Interviewer: What is the target, and where does the binder sit?

Designer: It is bL25, a protein of the large bacterial ribosomal subunit. The binder, a nanobody, sits where a helix, a strand and an adjoining loop come together.

Interviewer: The target sequence is: MTIEIQAQQRADQGSSASRRLRRAGVVPGVVYGAGKAAVAISFDHNTLYYALQKEGFHSSILNLVIDGATEQVFVRDVQMHAFKPQVQHIDFQRVDANTVIEAKVPFKFINGEISPAVKMNGKIIGHLLNAAVVRCLPANLPAAIEVDLSTLVAGESVHLSSIKLPEGVEFASLRSGKDLSVARA

The starting nanobody, numbered sequentially rather than by an antibody scheme, is: QVQLVESGGGLVQAGGSLRLSCTASGRTSNIGAMAWFRQAPGKERDRVSAIHFLFGKTWYHDSVKGRFTISRDNAKNTVYLQMNSLKPEDTAVYYCAAYVLNPRSPGGYDLYWGQGTQVTVSS

Predicted structure:
């Protein structure tokens, strides 16, 4: 099922305009890619925030409706306040089926409760990363990356290199040689 | 309307650990983030840690980075604060707070508070 989000095209841009929009409860954004010019857009904050909460919004092809016209896009970036539930900016990239994309995909941690670290040693597993950037073709974009913690031992960490990814998907940071820790016991 | 119930406070020796829990009930679908605050006697209430319900992004006050870990159990509407390597200066009443979206409020949200749970770290 394809998620739909409503936006309005905007003419004003820049930091001053963006701050003004956010004070009015409107989130500035941009849509770009697929060889077309970038278009500045805006969203009602709370409507956008509820849409962002839907499972797979970040990792799915979306129908972006701009003043009644629909484009297929995916979320490229979401800028959040450090601790308040406020979206500051959102970037969308237009779908091109033959172009590799980079998208931030959330982790889904499973089976931590049956791990040796928890069962044998009573440890609390710390989630060091809650999402990672992947590279793949649009058709291969996963909604979430499962991290199976069933074998995690006290004092050890799970790294990106140890996580099984669907076919056609790779971690962007591993391409640059950064094998980040995702969870630790 | 959201109700928050904290648990897990208590007395612990310096260097020890505690885990705080906060369970949200009521109209929880509008919660955008949850946080832990603390208030020591005679001091103002300070934000200690927060977790966005969107993407699980976490934030920590510098005084607790590396020692405290905030986490969330989506299935139980529960947020935890794992506090390790506790120091006497961590002694405070710890409050759970929920940032609940409300477009009519300044900043677009309301804060809801729990009753607080006492954490005492003896030297």
């Amino acid at each position: 099922m394809t998620i739909e989000i409503q936006a309005q095209q905007r003419a004003d841009q820049g930091s001053s305009a963006s701050r003004r929009l956010r004070r009015a409860g409107v989130v500035p954004g941009v849509v770009y890619g697929a060889g077309k010019a970038a278009v500045a857009i805006s969203f009602d904050h709370n409507t956008l925030y509820y849409a962002l909460q839907k499972e797979g919004f970040h990792s799915s092809i979306l129908n972006l409706v701009i003043d009644g016209a629909t484009e297929q896009v995916f979320v490229r970036d979401v800028q959040m306040h450090a601790f308040k539930p406020q979206v500051q900016h959102i970037d969308f990239q237009r779908v091109d089926a033959n172009t590799v994309i980079e998208a931030k995909v959330p982790f889904k941690f499973i089976n931590g409760e049956i791990s040796p670290a928890v069962k044998m040693n009573g440890k609390i597993i710390g989630h060091l990363l809650n999402a990672a950037v992947v590279r793949c073709l649009p058709a291969n974009l996963p909604a979430a990356i499962e991290v199976d913690l069933s074998t995690l031992v006290a004092g050890e960490s799970v790294h990106l290199s140890s996580i099984k990814l669907p076919e056609g998907v790779e971690f962007a940071s591993l391409r640059s040689g950064k094998d980040l820790s995702v969870a630790r016991a | 309307q959201v109700q928050l119930v904290e648990s897990g406070g208590g007395l612990v020796q310096a260097g020890g650990s505690l885990r705080l829990s906060c369970t949200a009930s009521g109209r929880t679908s509008n919660i955008g983030a949850m946080a832990w605050f603390r208030q020591a006697p005679g001091k103002e209430r300070d934000r200690v840690s927060a977790i966005h319900f969107l993407f699980g992004k976490t934030w920590y006050h510098d005084s607790v980075k590396g020692r405290f870990t905030i986490s969330r159990d989506n299935a139980k509407n529960t947020v935890y604060l794992q506090m390790n390597s506790l120091k006497p200066e961590d002694t405070a009443v710890y409050y759970c707070a929920a940032y609940v979206l409300n477009p009519r409020s300044p900043g677009g949200y309301d804060l809801y508070w729990g009753q607080g749970t006492q954490v005492t770290v003896s030297s």

How are its mutations judged?

Designer: Each variant is made from and compared with the template, the best design so far. All structures and outcomes are computed predictions, and real binding may differ.

Interviewer: What about A to L at position 33, A to E at 50 and T to N at 58?

Designer: Binder A33 touches target P85, binder A50 touches target F83, and binder T58 has no stable partner. Predicted binding is far weaker, with no reliable pose. Larger side chains may crowd the target's loop, and glutamate would put charge against a nonpolar ring.

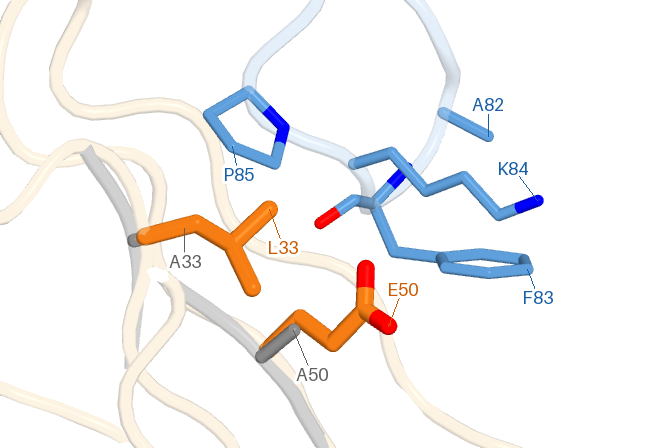
A to E at position 50 and A to L at 33, overlaid on the template's pose near target F83 and P85, with old side chains gray, new ones orange and target residues blue. These views use one predicted model apiece and draw its polar contacts as dashes; the text goes by what most predictions agree on, which may be fewer bonds.

Interviewer: And F to S at position 55, with Y to N at 109?

Designer: Binder F55 rests against target H58 and V78, and binder Y109 against target K84 and P85. The pair is predicted to impair binding. The placement is uncertain, but small polar groups probably cannot replace the rings' packing.

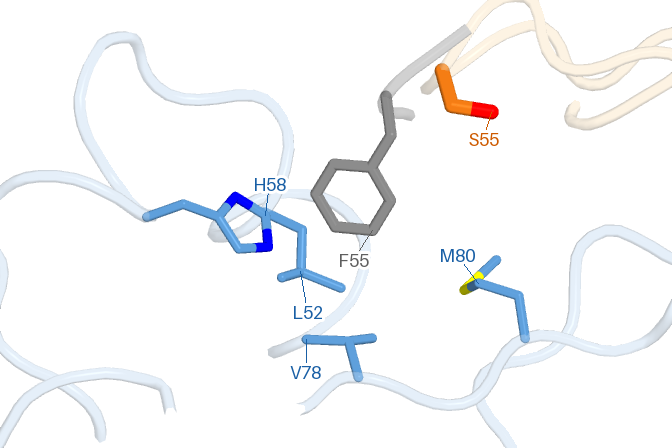
F to S at position 55, with target H58 and V78.

Interviewer: Take L to P at position 54, Y to I at 99 and L to F at 101.

Designer: Binder L54 lies among target Y49, L52, Q53 and M80. Binder Y99 and L101 share target P85, and L101 also reaches target Y49. This variant is far inferior by the score and has no clear pose. Proline could distort CDR2, though either other mutation may contribute.

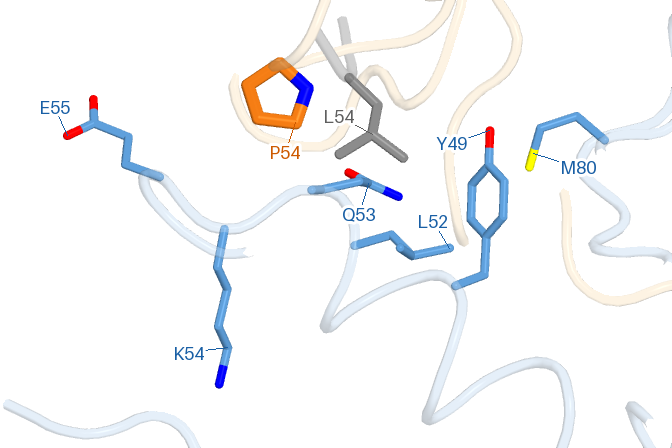
L to P at position 54, with target Y49, L52, Q53 and M80.

Interviewer: What happens with G to R at position 32 and Y to R at 99?

Designer: The glycine's backbone hydrogen-bonds to target Y49, while the tyrosine covers target P85. The variant is predicted to bind much more weakly. Its contacts are unresolved, but bulky, charged arginines plausibly fit poorly against those rings.

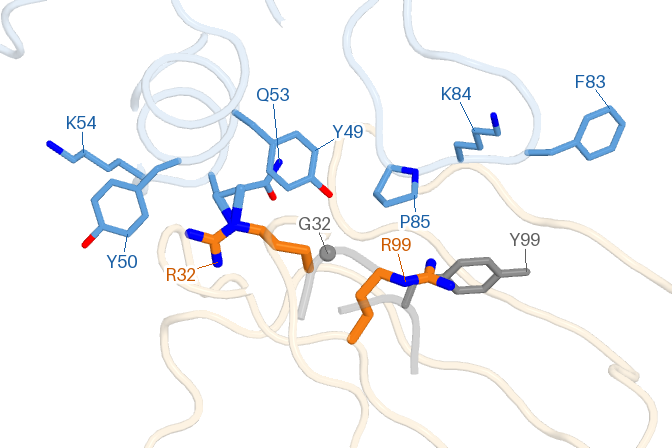
G to R at position 32 and Y to R at 99, with target Y49 and P85.

Interviewer: How about F to E at position 55 and Y to F at 99?

Designer: The phenylalanine meets target H58 and V78, the tyrosine target P85. Predicted binding is weaker, and no dependable pose emerges. Burying a charge beside valine is a likely cost, although losing the tyrosine's hydroxyl may also matter.

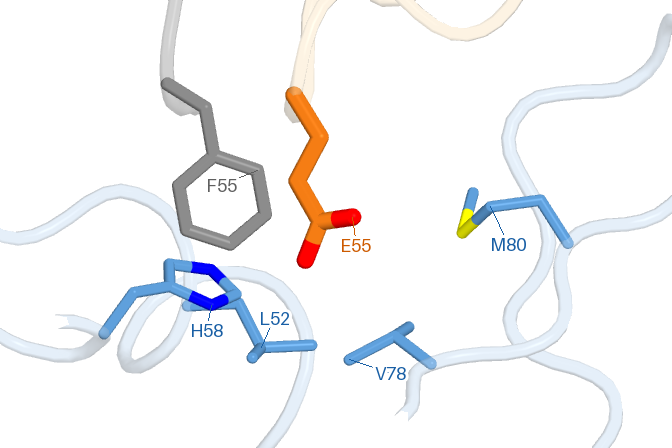
F to E at position 55, with target H58 and V78.

Interviewer: And Y to V at position 99 with L to F at 101?

Designer: Both original residues touch target P85, and the leucine also meets target Y49. This one is predicted to bind worse, with its placement unclear. Valine may be too short, or phenylalanine too bulky.

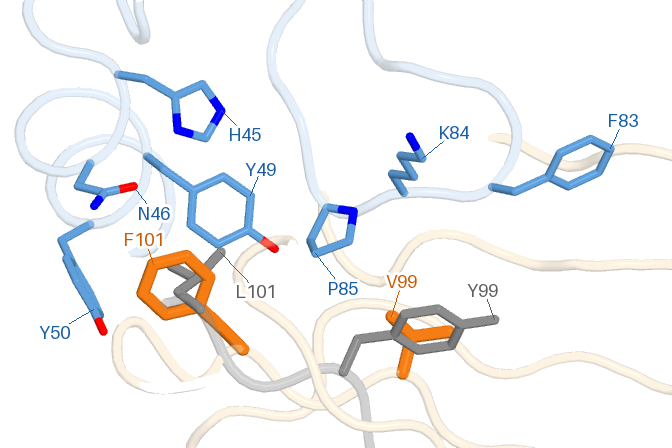
L to F at position 101 and Y to V at 99, with target Y49 and P85.

Interviewer: Consider L to F at position 54, L to K at 101 and Y to M at 109.

Designer: On the target, the first leucine touches Y49, L52, Q53 and M80, the second Y49 and P85, and the tyrosine K84 and P85. Predicted binding is about the same, so the template stays. Binder F54 keeps only target Q53, and binder F55 shifts from target H58 and V78 to Y49 and Q53. Binder K101 hydrogen-bonds to target N46, and binder M109 adds target Q86. Gains and losses may cancel.

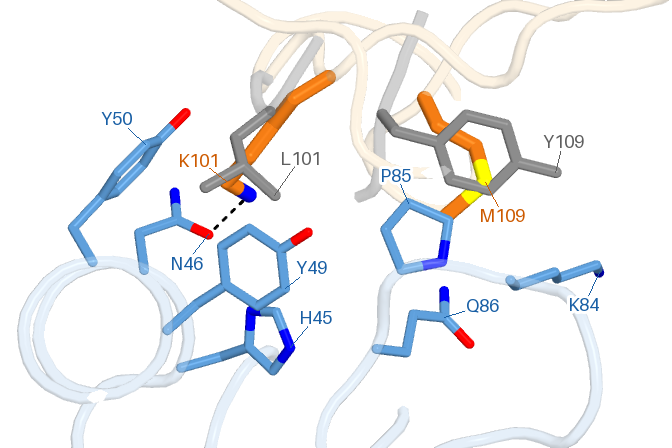
L to K at position 101 and Y to M at 109, with target N46, P85 and Q86.

Interviewer: What of S to N at position 29 and H to Q at 52?

Designer: The serine has no lasting contact. The histidine touches target M80 and F83 and hydrogen-bonds to the target backbone at H81 and A82. The variant is predicted to bind more tightly and becomes the template. Binder Q52 bonds to the backbone of target H81 and K84, and binder Y99 gains target K84. Since binder N29 still lacks a partner, the likelier cause is glutamine's flexible amide suiting the loop's backbone.

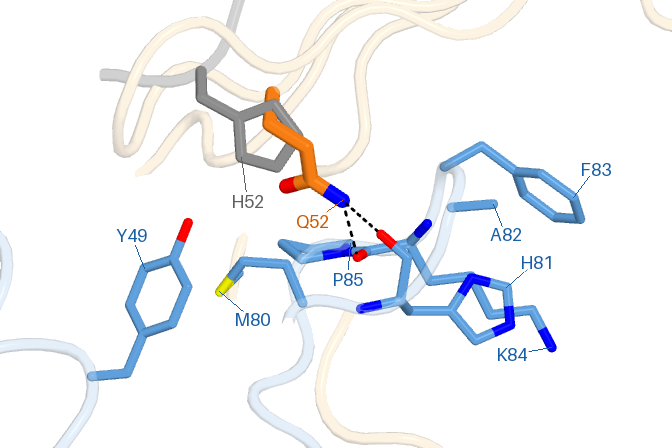
H to Q at position 52, with target H81, A82, F83 and K84.

Interviewer: Next, A to G at position 33, F to L at 55 and Y to H at 99?

Designer: Here the alanine grazes target F83 and P85, the phenylalanine contacts target L52, H58, V78 and M80, and the tyrosine target K84 and P85. The result is inferior by the score. Binder G33 loses touch, L55 retains only target M80, and H99 only target P85. Binder Q52 also loses its bond to target K84. Smaller side chains seem to underfill the interface.

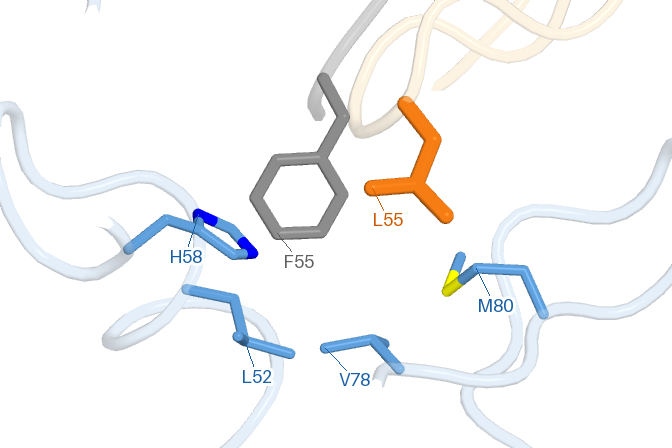
F to L at position 55, with target L52, H58, V78 and M80.

Interviewer: And L to F at position 54 with W to L at 59?

Designer: The leucine sits against target Y49, L52, Q53 and M80, the tryptophan against target A82 and F83. These mutations are predicted to impair binding severely, leaving no trustworthy pose. Binder F54 appears in the earlier neutral variant, so losing the broad tryptophan ring is the stronger suspect, though the backgrounds differ.

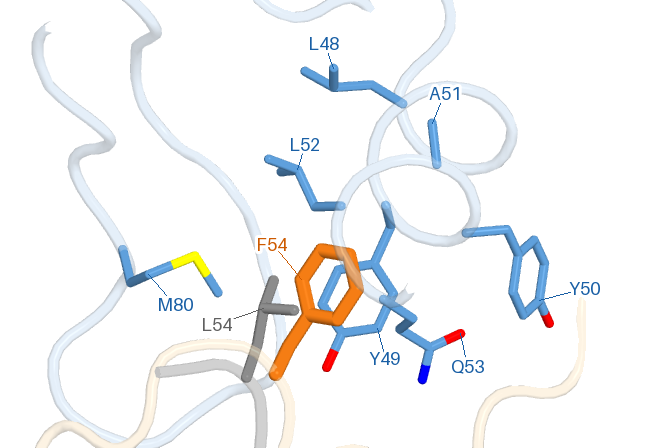
L to F at position 54, overlaid on the template's pose near target Y49, L52 and Q53.

Interviewer: How about L to Y at position 54, F to M at 55 and Y to A at 99?

Designer: Binder L54 and F55 cover the patch around target L52 and M80, while binder Y99 meets target K84 and P85. Predicted binding is much weaker, and the placement is unreliable. Disturbing both packing regions together may be too costly.

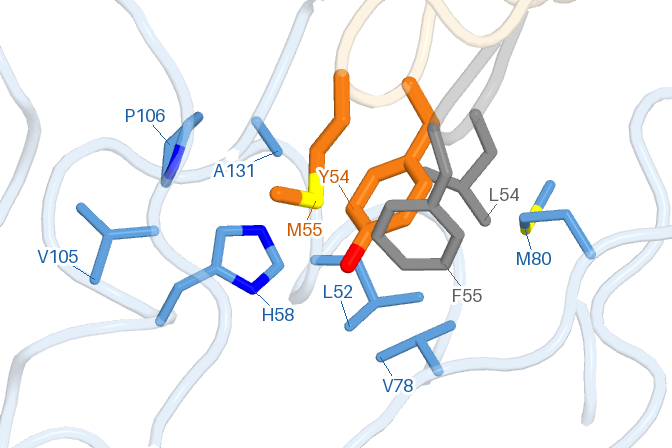
F to M at position 55 and L to Y at 54, with target L52, H58 and M80.

Interviewer: What about G to A at position 32, Y to M at 99 and G to I at 107?

Designer: The glycines' backbones hydrogen-bond to target Y49 and Q86 respectively, and the tyrosine leans on target K84 and P85. By the score this is far inferior, with no settled pose. The lost ring or the added bulk could be responsible.

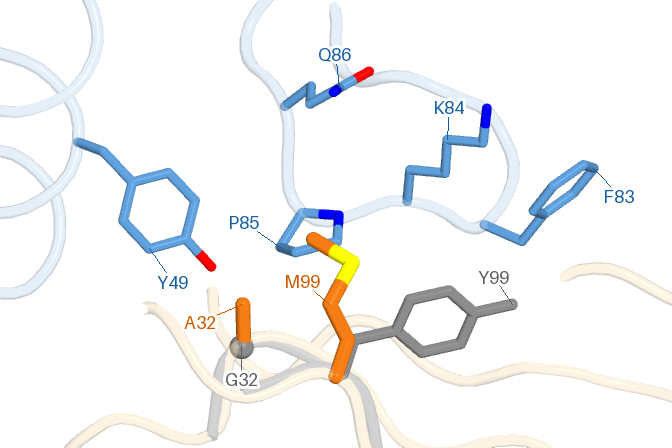
Y to M at position 99 and G to A at 32, overlaid on the template's pose near target Y49, K84 and P85.

Interviewer: Take F to Y at position 55 and Y to L at 109.

Designer: Binder F55 contacts target L52, H58, V78 and M80, and binder Y109 contacts target K84 and P85. The pair is predicted to improve binding and is carried forward. Binder Y55 drops target L52 but adds a hydrogen bond to target H58, while binder L109 adds target Q86. Binder Q52 gains packing against target F83 and K84, though binder L101 loses target P85. A ring that also hydrogen-bonds probably suits this partly polar patch, but neither mutation is isolated.

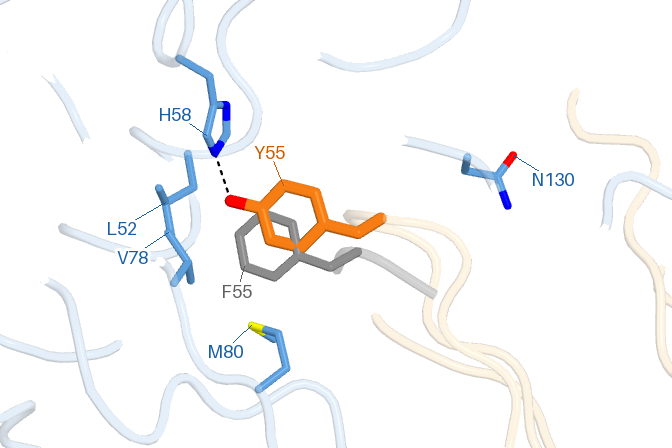
F to Y at position 55, with target H58, V78 and M80.

Interviewer: And L to I at position 54, L to F at 101 and L to G at 109?

Designer: In order, these leucines touch target Y49, L52, Q53 and M80; target Y49 and Y50; and target K84, P85 and Q86. The variant is predicted to bind far worse, and its contacts are uncertain. Glycine removes a packing side chain, and the other replacements may have unsuitable shapes.

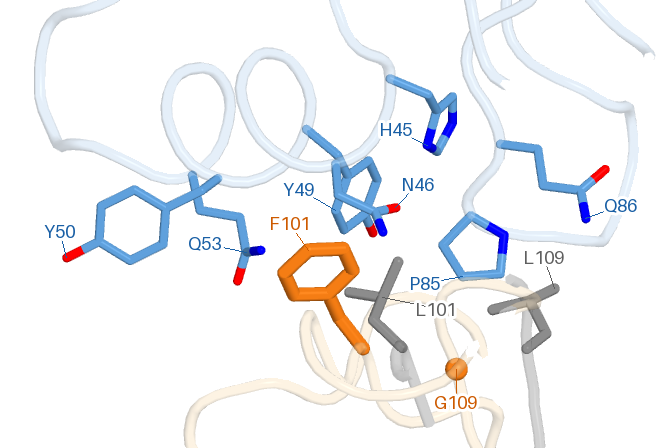
L to F at position 101 and L to G at 109, with target Y49, Y50, P85 and Q86.

Interviewer: What of L to M at position 54, P to S at 106 and G to A at 107?

Designer: The leucine contacts target Y49, L52, Q53 and M80, the proline has no consistent partner, and the glycine just brushes target Q86. Predicted binding is stronger, making this the template. Binder M54 keeps the leucine's partners. Binder S106 nestles against target G25, H45 and N46, hydrogen-bonding to target D44 and the N46 backbone, while binder A107 meets target A24. Binder L101 regains target P85 and the backbone of binder N102 bonds to target N46, though binder G32 loses its bond to target Y49. The wider CDR3 footprint plausibly explains the gain, but methionine may contribute.

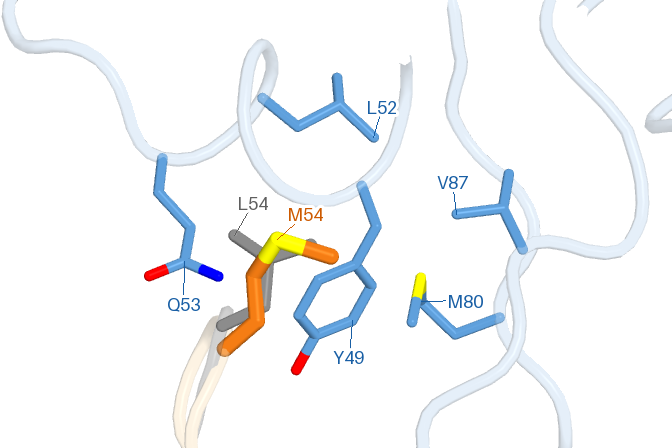
L to M at position 54, with target Y49, L52, Q53 and M80.

Interviewer: Which design is best overall?

Designer: That one, which is far superior to the start by the score and has a confidently predicted interface. It carries S to N at position 29, H to Q at 52, L to M at 54, F to Y at 55, P to S at 106, G to A at 107 and Y to L at 109.

Its sequence is: QVQLVESGGGLVQAGGSLRLSCTASGRTNNIGAMAWFRQAPGKERDRVSAIQFMYGKTWYHDSVKGRFTISRDNAKNTVYLQMNSLKPEDTAVYYCAAYVLNPRSSAGLDLYWGQGTQVTVSS

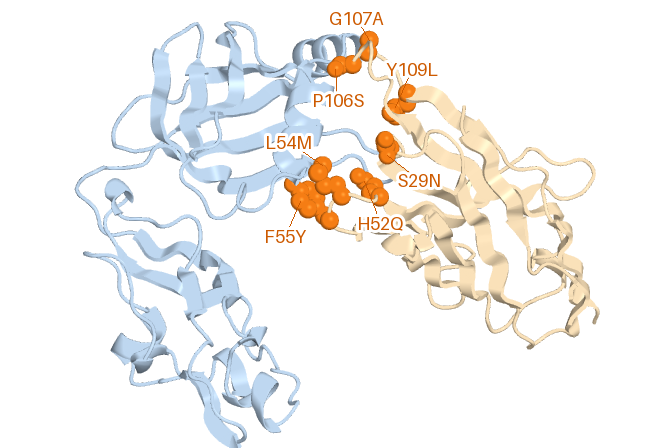
The final complex, with the target pale blue, the binder pale orange and side chains that differ from the start as orange spheres.

Interviewer: So what does this target want from a binder?

Designer: The predictions favor enclosing the target loop from H81 to Q86, using the binder's small A33 and A50, aromatic W59 and Y99, nonpolar L109, and a Q52 amide that bonds to the loop's backbone. Around target M80, they favor a flexible nonpolar side chain at binder position 54 and an aromatic at 55 that can hydrogen-bond to target H58. Binder L101 covers target Y49, while a small polar residue at binder position 106 and alanine at 107 reach target D44 and A24.

They disfavor variants that crowd binder positions 32, 33 and 50, remove the rings at 55 or 59, replace Y99, or put phenylalanine at 101. Since every variant combines mutations, these preferences for single positions remain inferences.